An arginine on the target's first helix stood at the middle of the binding site, with further arginines along the same helix and nonpolar patches to either side. The target was a type II toxin-antitoxin system toxin of the RelE/ParE family, from an unclassified Brevundimonas, and the binder was an antibody Fv. All structures and binding outcomes here came from prediction, not measurement.

Target sequence: MAKLRVSRAARADMRGLFRQSVEMFGLRQADAYVASLQDTLDLIATYPKSNRERDDTAPPVRVHPHRAHVIVYALNDQGVLVLRI

Starting Fv: VH: EVKLVESGGGLVQPGGSLRLSCATSGFDIGDYDMAWVRQPPGKALEWLAFIYVFGKIQTTDYSASVKGRFTISRDNSQSILYLQMNTLRAEDSATYYCARQDTVDSDDVYWGQGTLVTVSA VL: QVLMTQTPLSLPVSLGDQASISCRSSQSLLDYDGNTYLEWYLQKPGQSPKLLIYKVSSRASGVPDRFSGSGSGTDFTLKISRVEAEDLGVYYCFQDTHYPLTFGGGTKLEIK

Predicted complex (target, then binder):
């Protein structure tokens, strides 16, 4: 399992989505969202190369869908870095 | 009011270990990135480590100077941030600060007063 | 690791002078979200560091408008239009784009 790190922007994205989920759907549904996001991030860390590397970005990134959003990440010598959600 | 208070510093011999604590109040430690920064006497600030936690997601990172020797951790129920320092060397002598780091558009950065660590034979 | 090089190391000034401090990074500090995470801190004698500027040019709350930040990519500048006694201390640049996070070596602003 690759080491997973989260960028400053992705940390802000995650907290913003959680707050929005609490406002729209309440705490129980927001907690379920966090759990599903954790499962998806674990999947990415386990199979980081399963999503193709995009050659149309600089630097290249990979994307993985999660519900209505996409997880944008990079894979390097230090593991997975989540860039945006 | 936001407060951060470091403790656990002191005199230790080379090769020894020390655990620093950062007691926090006025905010939920689980909502923020938390960091350790050090400053040797008369020298520049050096960022050492941070910890981010969101649910079960935990991300940590370390400067090259301490990776493998120092471990950042936290106890949300007690509102305490820790720095476990192993295999200490003379060059680890410094004042150690804990800090609450924040997101892109916020100026809500808070630092403790620091705790002194002296590594001397 | 991103190197942050500050110049000068010491900057003697008279009160009322303009001061200018340079920070250069070994890599671009532009991130994927279009932001550049370059900050400036002031550490006054005997105190913890205090944030002055974030994202290159945004002043933190309570920071006077005589402080201004500028730059892009790898070259950044902090200017103080009229130095006051309360501005004396050591200034650090700091980058939060690349892990590990890094400070510059510091610039001591002092009265000549």
């Amino acid at each position: 399992m690759a080491k997973l790190r989260v960028s400053r922007a992705a940390r802000a994205d995650m907290r913003g989505l959680f707050r929005q989920s609490v406002e729209m759907f309440g705490l129980r549904q927001a907690d379920a969202y966090v759990a599903s996001l954790q499962d998806t991030l674990d999947l990415i860390a386990t199979y980081p190369k399963s999503n193709r590397e995009r050659d149309d970005t600089a630097p290249p990134v990979r994307v993985h869908p999660h519900r209505a959003h996409v997880i944008v990440y990079a894979l390097n010598d230090q593991g997975v870095l989540v860039l945006r959600i | 009011e936001v407060k951060l208070v470091e403790s656990g510093g002191g005199l230790v011999q080379p090769g020894g270990s020390l655990r620093l604590s950062c007691a926090t109040s006025g905010f939920d430690i689980g909502d923020y990135d938390m960091a350790w920064v050090r400053q040797p006497p008369g020298k520049a600030l050096e960022w050492l480590a941070f910890i981010y936690v969101f649910g079960k997601i935990q991300t940590t990172d370390y400067s090259a100077s301490v990776k493998g020797r120092f471990t950042i951790s936290r106890d949300n129920s007690q509102s305490i941030l820790y720095l476990q320092m192993n295999t200490l060397r003379a060059e680890d002598s410094a004042t150690y600060y804990c800090a609450r780091q924040d997101t892109v558009d916020s100026d809500d950065v808070y630092w403790g007063q620091g705790t002194l660590v002296t590594v001397s034979a | 690791q991103v190197l942050m090089t500050q110049t000068p190391l010491s900057l003697p000034v008279s009160l009322g002078d303009q001061a200018s401090i340079s920070c250069r990074s070994s890599q671009s500090l532009l991130d994927y979200d279009g932001n550049t995470y370059l900050e400036w801190y002031l550490q006054k004698p005997g105190q913890s560091p205090k944030l002055l500027i974030y994202k290159v040019s945004s002043r933190a709350s309570g920071v006077p408008d005589r402080f201004s930040g500028s730059g892009s990519g790898t070259d950044f500048t902090l200017k103080i239009s009229r130095v006051e006694a309360e501005d004396l201390g050591v200034y650090y640049c700091f980058q939060d784009t690349h892990y590990p996070l890094t400070f510059g070596g510091g610039t001591k602003l002092e009265i000549k």

Numbering runs sequentially along each chain. Binder residues carry VH or VL, and unprefixed residues belong to the target. Each candidate was compared with the parent, the best design up to that point.

At the start, VH Asp33 formed salt bridges with Arg11 and Arg15, while VL Glu39 and VL Asp96 paired with Arg8. VH Phe54 lay against Met14, Phe18 and Val34.

## Candidate 1: VH 56

VH p.Lys56Asn seemed not to matter for predicted binding. The CDR-H2 lysine had rested against Gln38, and asparagine kept that contact while adding a hydrogen bond. Such a bond may do little more than replace one to water. The parent stayed.

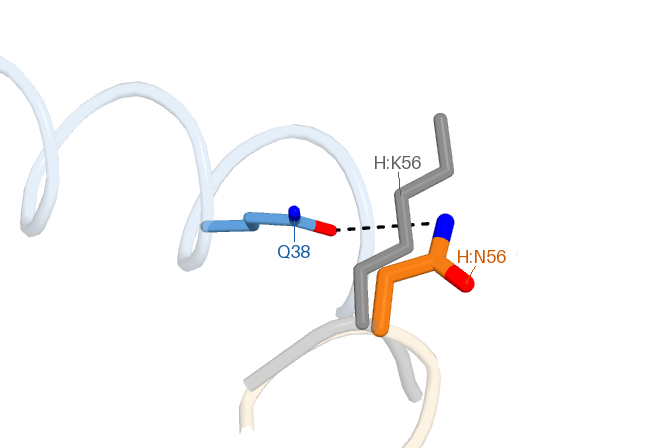
VH p.Lys56Asn beside Gln38, with the old side chain gray, the new one orange and target residues blue. These views use one predicted model apiece and draw its polar contacts as dashes; the text counts only contacts that most of the models share.

## Candidate 2: VL 96

On this prediction, VL p.Asp96Ser left binding about the same. In CDR-L3, hydrogen bonds to Arg8 replaced the salt bridge. A neutral partner may have sufficed because VL Glu39 still supplied a countercharge. The mutation was not kept.

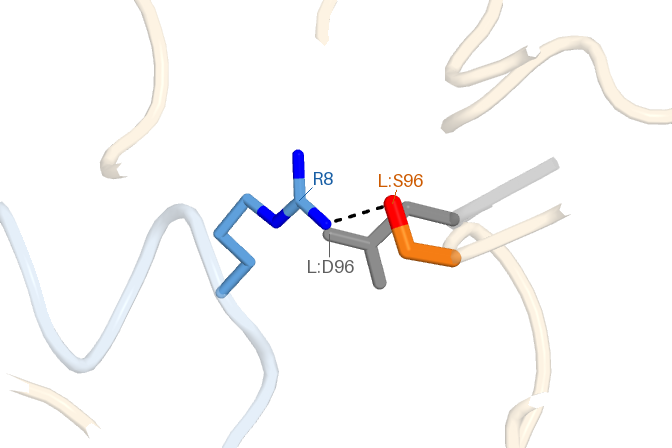
VL p.Asp96Ser beside Arg8.

## Candidate 3: VH 30

Once VH p.Gly30Asn was made, the modelled grip was tighter than the parent's. The CDR-H1 glycine's backbone had hydrogen-bonded to Arg15, which asparagine only grazed. However, the VH Tyr32 backbone now bonded to Arg15, and VH Asp31 gained a salt bridge with Arg19, suggesting an indirect benefit from resettling the loop. This became the parent.

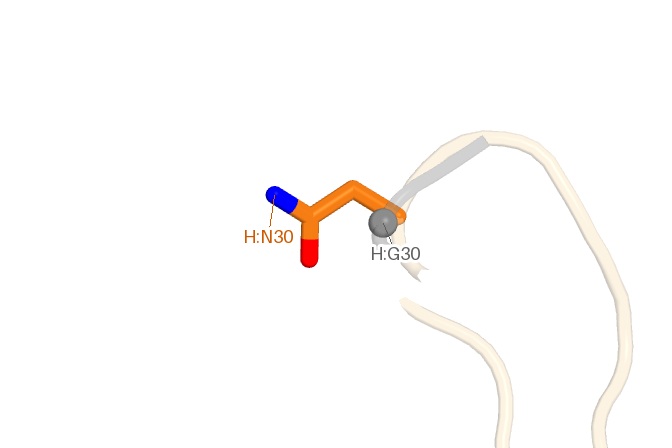
VH p.Gly30Asn, with the old binder laid onto the new pose and no target residue near enough to draw.

## Candidate 4: VL 32

In the VL p.Tyr32Asp variant, the predicted hold was weaker. The CDR-L1 tyrosine had covered Pro59, Ala74, Leu81 and Leu83. Aspartate made no lasting contact, and the pose shifted. A short, charged side chain probably suited this nonpolar patch poorly, and it was dropped.

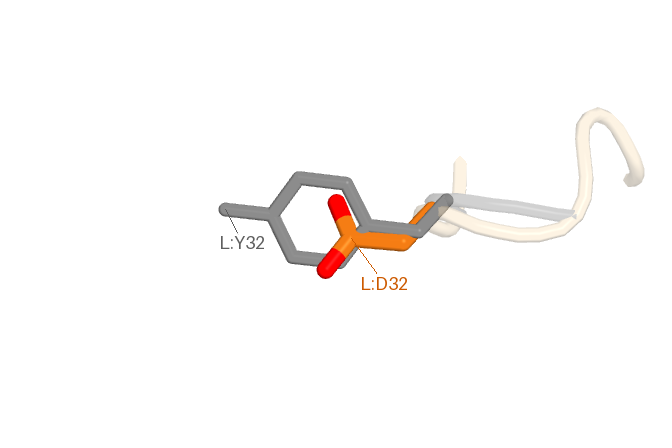
VL p.Tyr32Asp, with the old binder laid onto the new pose and no target residue near enough to draw.

## Candidate 5: VH 31 and 52

With VH p.Asp31Tyr and VH p.Tyr52Asp, the binder was expected to bind far less tightly. The aspartate had engaged Arg15 through its backbone and Arg19 through its charge, while the tyrosine had leaned on Arg11. No reliable pose emerged, and the loss could not be assigned to either mutation. Both were discarded.

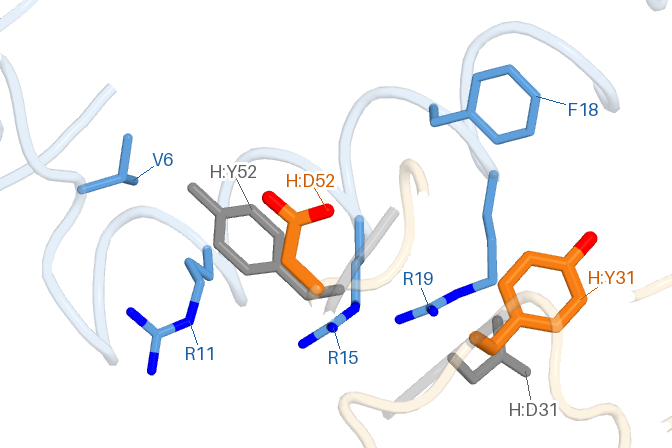
VH p.Asp31Tyr and VH p.Tyr52Asp overlaid on the parent's pose, with Arg11, Arg15 and Arg19.

## Candidate 6: VH 33

VH p.Asp33Ser seemed to hurt predicted binding severely. The CDR-H1 carboxylate had bridged Arg11 and Arg15, and with serine the complex could not be placed confidently. A hydroxyl presumably could not offset the neighbouring positive charges. The parent stayed.

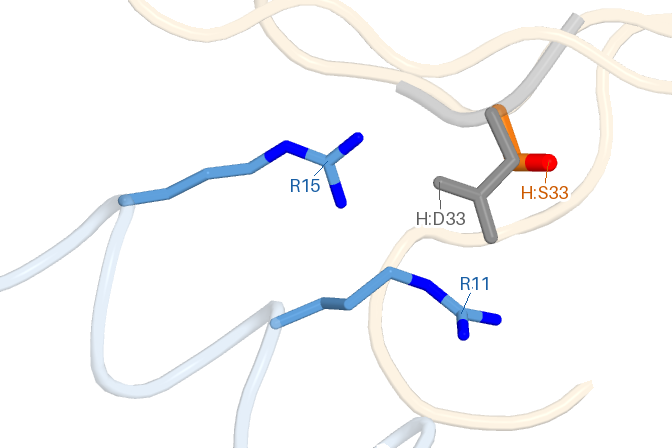
VH p.Asp33Ser overlaid on the parent's pose, with Arg11 and Arg15.

## Candidate 7: VH 33 and 56

On this prediction, VH p.Asp33Ala with VH p.Lys56Glu weakened binding. Alanine removed the charge facing Arg11 and Arg15, while glutamate reversed that of a lysine now paired with the target's Asp31. Either could have contributed, and the pose was too uncertain to say more. Neither was kept.

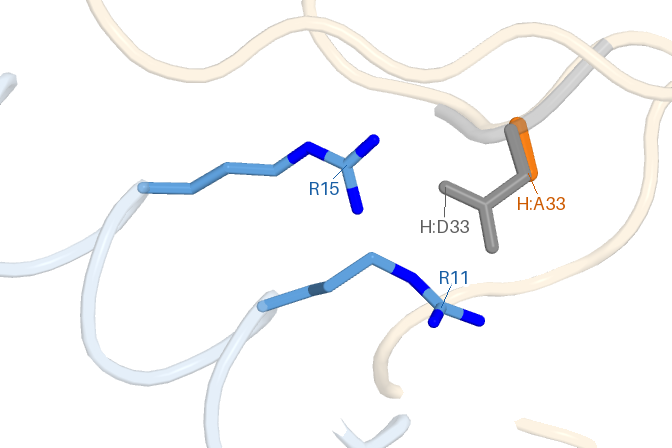
VH p.Asp33Ala overlaid on the parent's pose, with Arg11 and Arg15.

## Candidate 8: VH 33 and 103

Once VH p.Asp33Arg and VH p.Thr103Ile were made, the predicted grip was much looser. The CDR-H3 threonine had bonded to Arg8 through its backbone. No dependable pose remained, and isoleucine's share was unknown. Arginine would be expected to repel Arg11 and Arg15, and every candidate lacking VH Asp33 had fared worse. The pair was dropped.

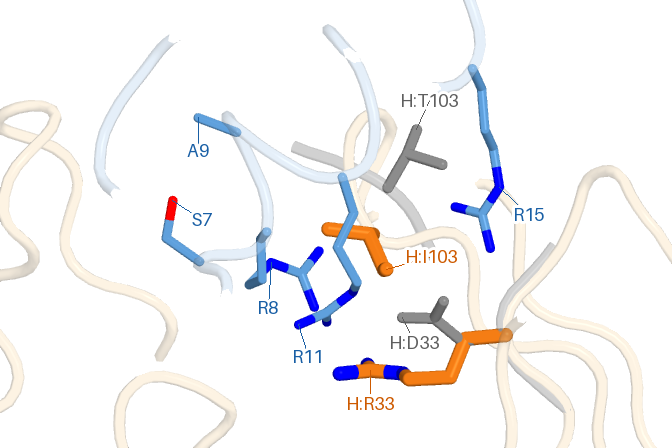
VH p.Asp33Arg and VH p.Thr103Ile overlaid on the parent's pose, with Arg8, Arg11 and Arg15.

## Candidate 9: VL 32

In the VL p.Tyr32Phe variant, the computed hold was far weaker. Phenylalanine kept the ring that had covered Pro59, Ala74, Leu81 and Leu83, yet gave no trustworthy pose. The hydroxyl may have mattered, but it had shown no hydrogen bond to the target, so the contacts left this unexplained. Tyrosine stayed.

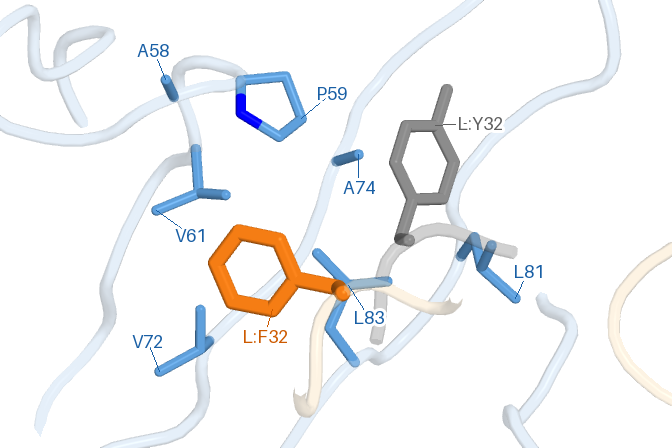
VL p.Tyr32Phe with Pro59, Ala74, Leu81 and Leu83.

## Candidate 10: VL 37

With VL p.Tyr37Asn, the binder was expected to bind about as tightly. The CDR-L1 ring had lain against Arg8, which asparagine scarcely reached, and VH Asp31 lost its salt bridge to Arg19. Both contacts appeared dispensable here. The parent stayed.

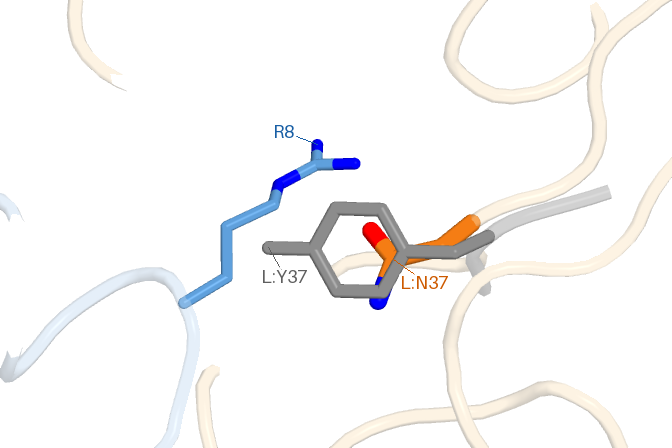
VL p.Tyr37Asn beside Arg8.

## Candidate 11: VH 52 and 103

VH p.Tyr52Phe with VH p.Thr103Val seemed to help predicted binding. Where tyrosine had met only Arg11, phenylalanine also reached Val6, Met14 and Arg15. Valine kept the backbone bond to Arg8 and nestled among Arg8, Arg11, Ala12 and Arg15.

Arginine has a hydrocarbon stem beneath its charged tip, and shedding hydroxyls plausibly let the binder sit closer against these stems. Neither mutation was tested alone, and the pair became the parent.

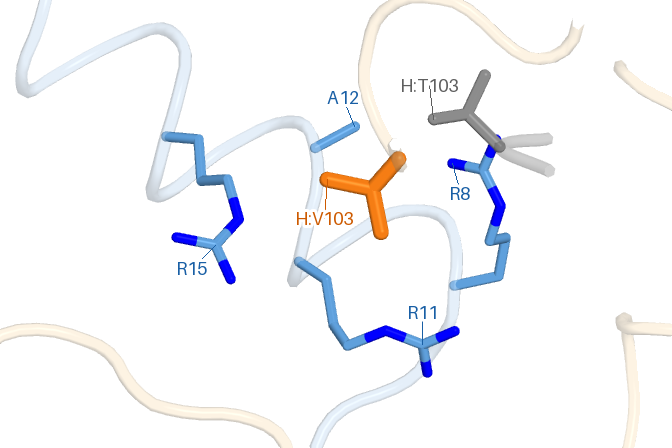
VH p.Thr103Val among Arg8, Arg11, Ala12 and Arg15.

## Candidate 12: VL 99

On this prediction, VL p.Tyr99Asn made little difference to binding. The CDR-L3 tyrosine had lain against Arg5 and Val6, hydrogen-bonding to the Val6 backbone and to Arg11. Asparagine made only glancing contact, so the tyrosine apparently offered little net benefit. The mutation was not kept.

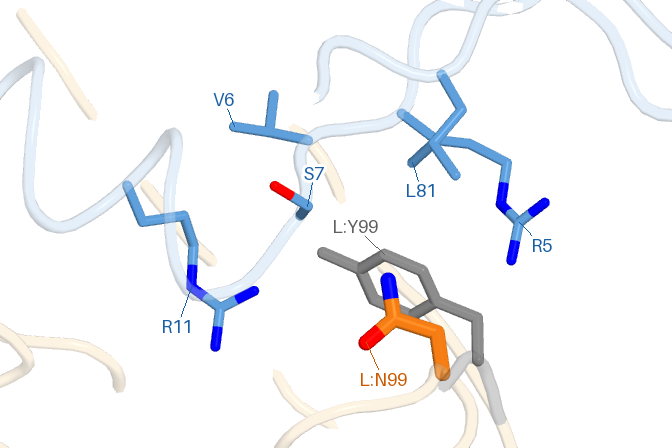
VL p.Tyr99Asn with Arg5, Val6 and Arg11.

## Candidate 13: VH 104

Once VH p.Val104Thr was made, the modelled grip roughly matched the parent's. The CDR-H3 valine had touched Arg15, whereas the similarly sized threonine touched Ala12, apparently an even trade. The parent stayed.

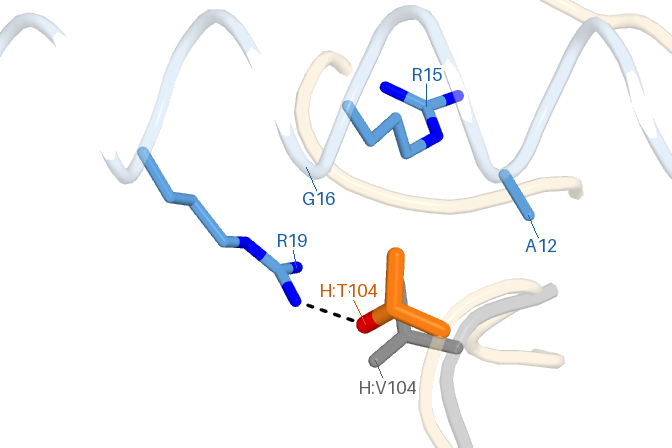
VH p.Val104Thr with Ala12 and Arg15.

## Candidate 14: VL 99

In the VL p.Tyr99Gln variant, the predicted hold was stronger. Glutamine gave up the ring's contacts and the bond to Arg11, but kept the hydrogen bond to the Val6 backbone. One methylene longer than asparagine, it could perhaps reach that strand without having to fit a bulky ring. This became the parent.

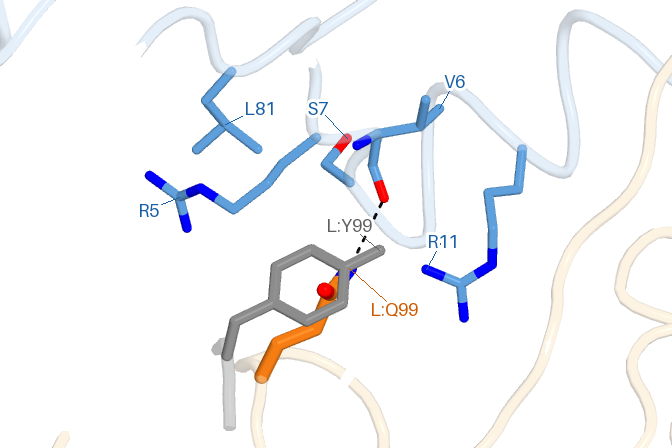
VL p.Tyr99Gln with Arg5, Val6 and Arg11.

## Candidate 15: VH 106

With VH p.Ser106Asp, binding was expected to be about as tight. In CDR-H3, a hydrogen bond to Arg8 became a salt bridge. That arginine already had acidic partners, so another may have only repaid the cost of shedding its water. Serine stayed.

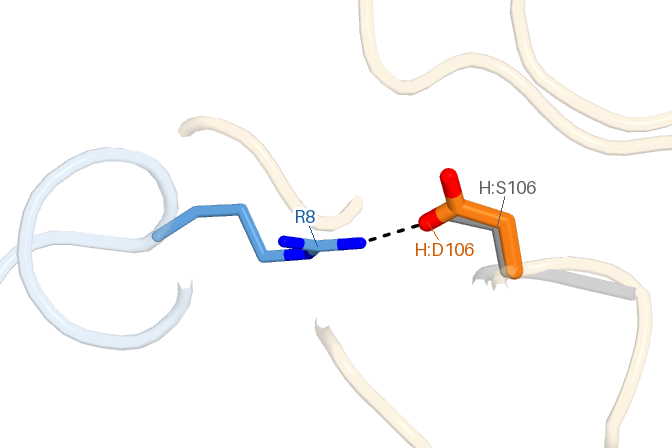
VH p.Ser106Asp beside Arg8.

## Candidate 16: VH 104 and VL 33

VH p.Val104Leu with VL p.Asp33Ala seemed to help predicted binding. Valine had touched Arg15 and Arg19, whereas leucine lay across Ala12, Arg15 and Gly16, where small residues leave room on the helix. In CDR-L1, alanine kept the aspartate's contact with Arg84 but lost Ala9, and neighbouring VL Tyr32 gained Val61 and Val72. Better nonpolar fit was a plausible cause, though the mutations were not separated. Both were kept.

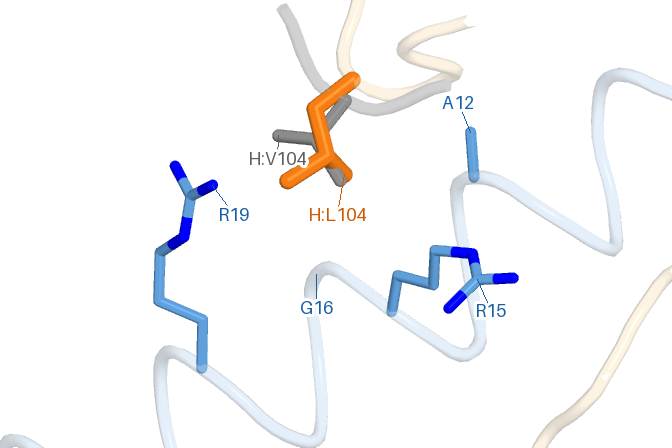
VH p.Val104Leu with Ala12, Arg15, Gly16 and Arg19.

## The resulting design

Candidate 16 was the best overall, carrying VH p.Gly30Asn, p.Tyr52Phe, p.Thr103Val and p.Val104Leu, and VL p.Asp33Ala and p.Tyr99Gln. Its predicted binding was far better than the starting design's, with moderate confidence in the interface.

Final Fv: VH: EVKLVESGGGLVQPGGSLRLSCATSGFDINDYDMAWVRQPPGKALEWLAFIFVFGKIQTTDYSASVKGRFTISRDNSQSILYLQMNTLRAEDSATYYCARQDVLDSDDVYWGQGTLVTVSA VL: QVLMTQTPLSLPVSLGDQASISCRSSQSLLDYAGNTYLEWYLQKPGQSPKLLIYKVSSRASGVPDRFSGSGSGTDFTLKISRVEAEDLGVYYCFQDTHQPLTFGGGTKLEIK

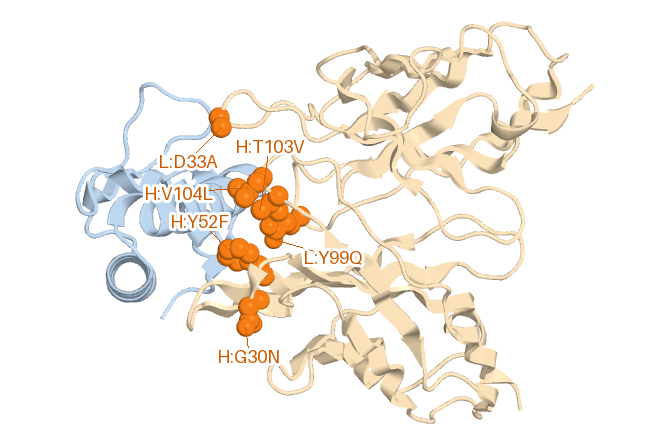
The final complex, with the target pale blue, the binder pale orange and mutated side chains as orange spheres.

The predictions favored an aspartate at VH 33, between Arg11 and Arg15, and nonpolar side chains around it: phenylalanine at VH 52, valine at VH 103 and leucine at VH 104, each introduced alongside another mutation. They also favored asparagine at VH 30, tyrosine at VL 32 over the Leu83 patch, and glutamine at VL 99 to reach the Val6 backbone. VH Phe54 and VL Glu39 remained at the interface but were never varied.

Extra charge at Arg8 and an added hydrogen bond to Gln38 brought no predicted gain. The changes to avoid were removing or reversing the charge at VH 33, moving the CDR-H1 acid from VH 31 to VH 52 in exchange for tyrosine, and replacing VL Tyr32, even with phenylalanine.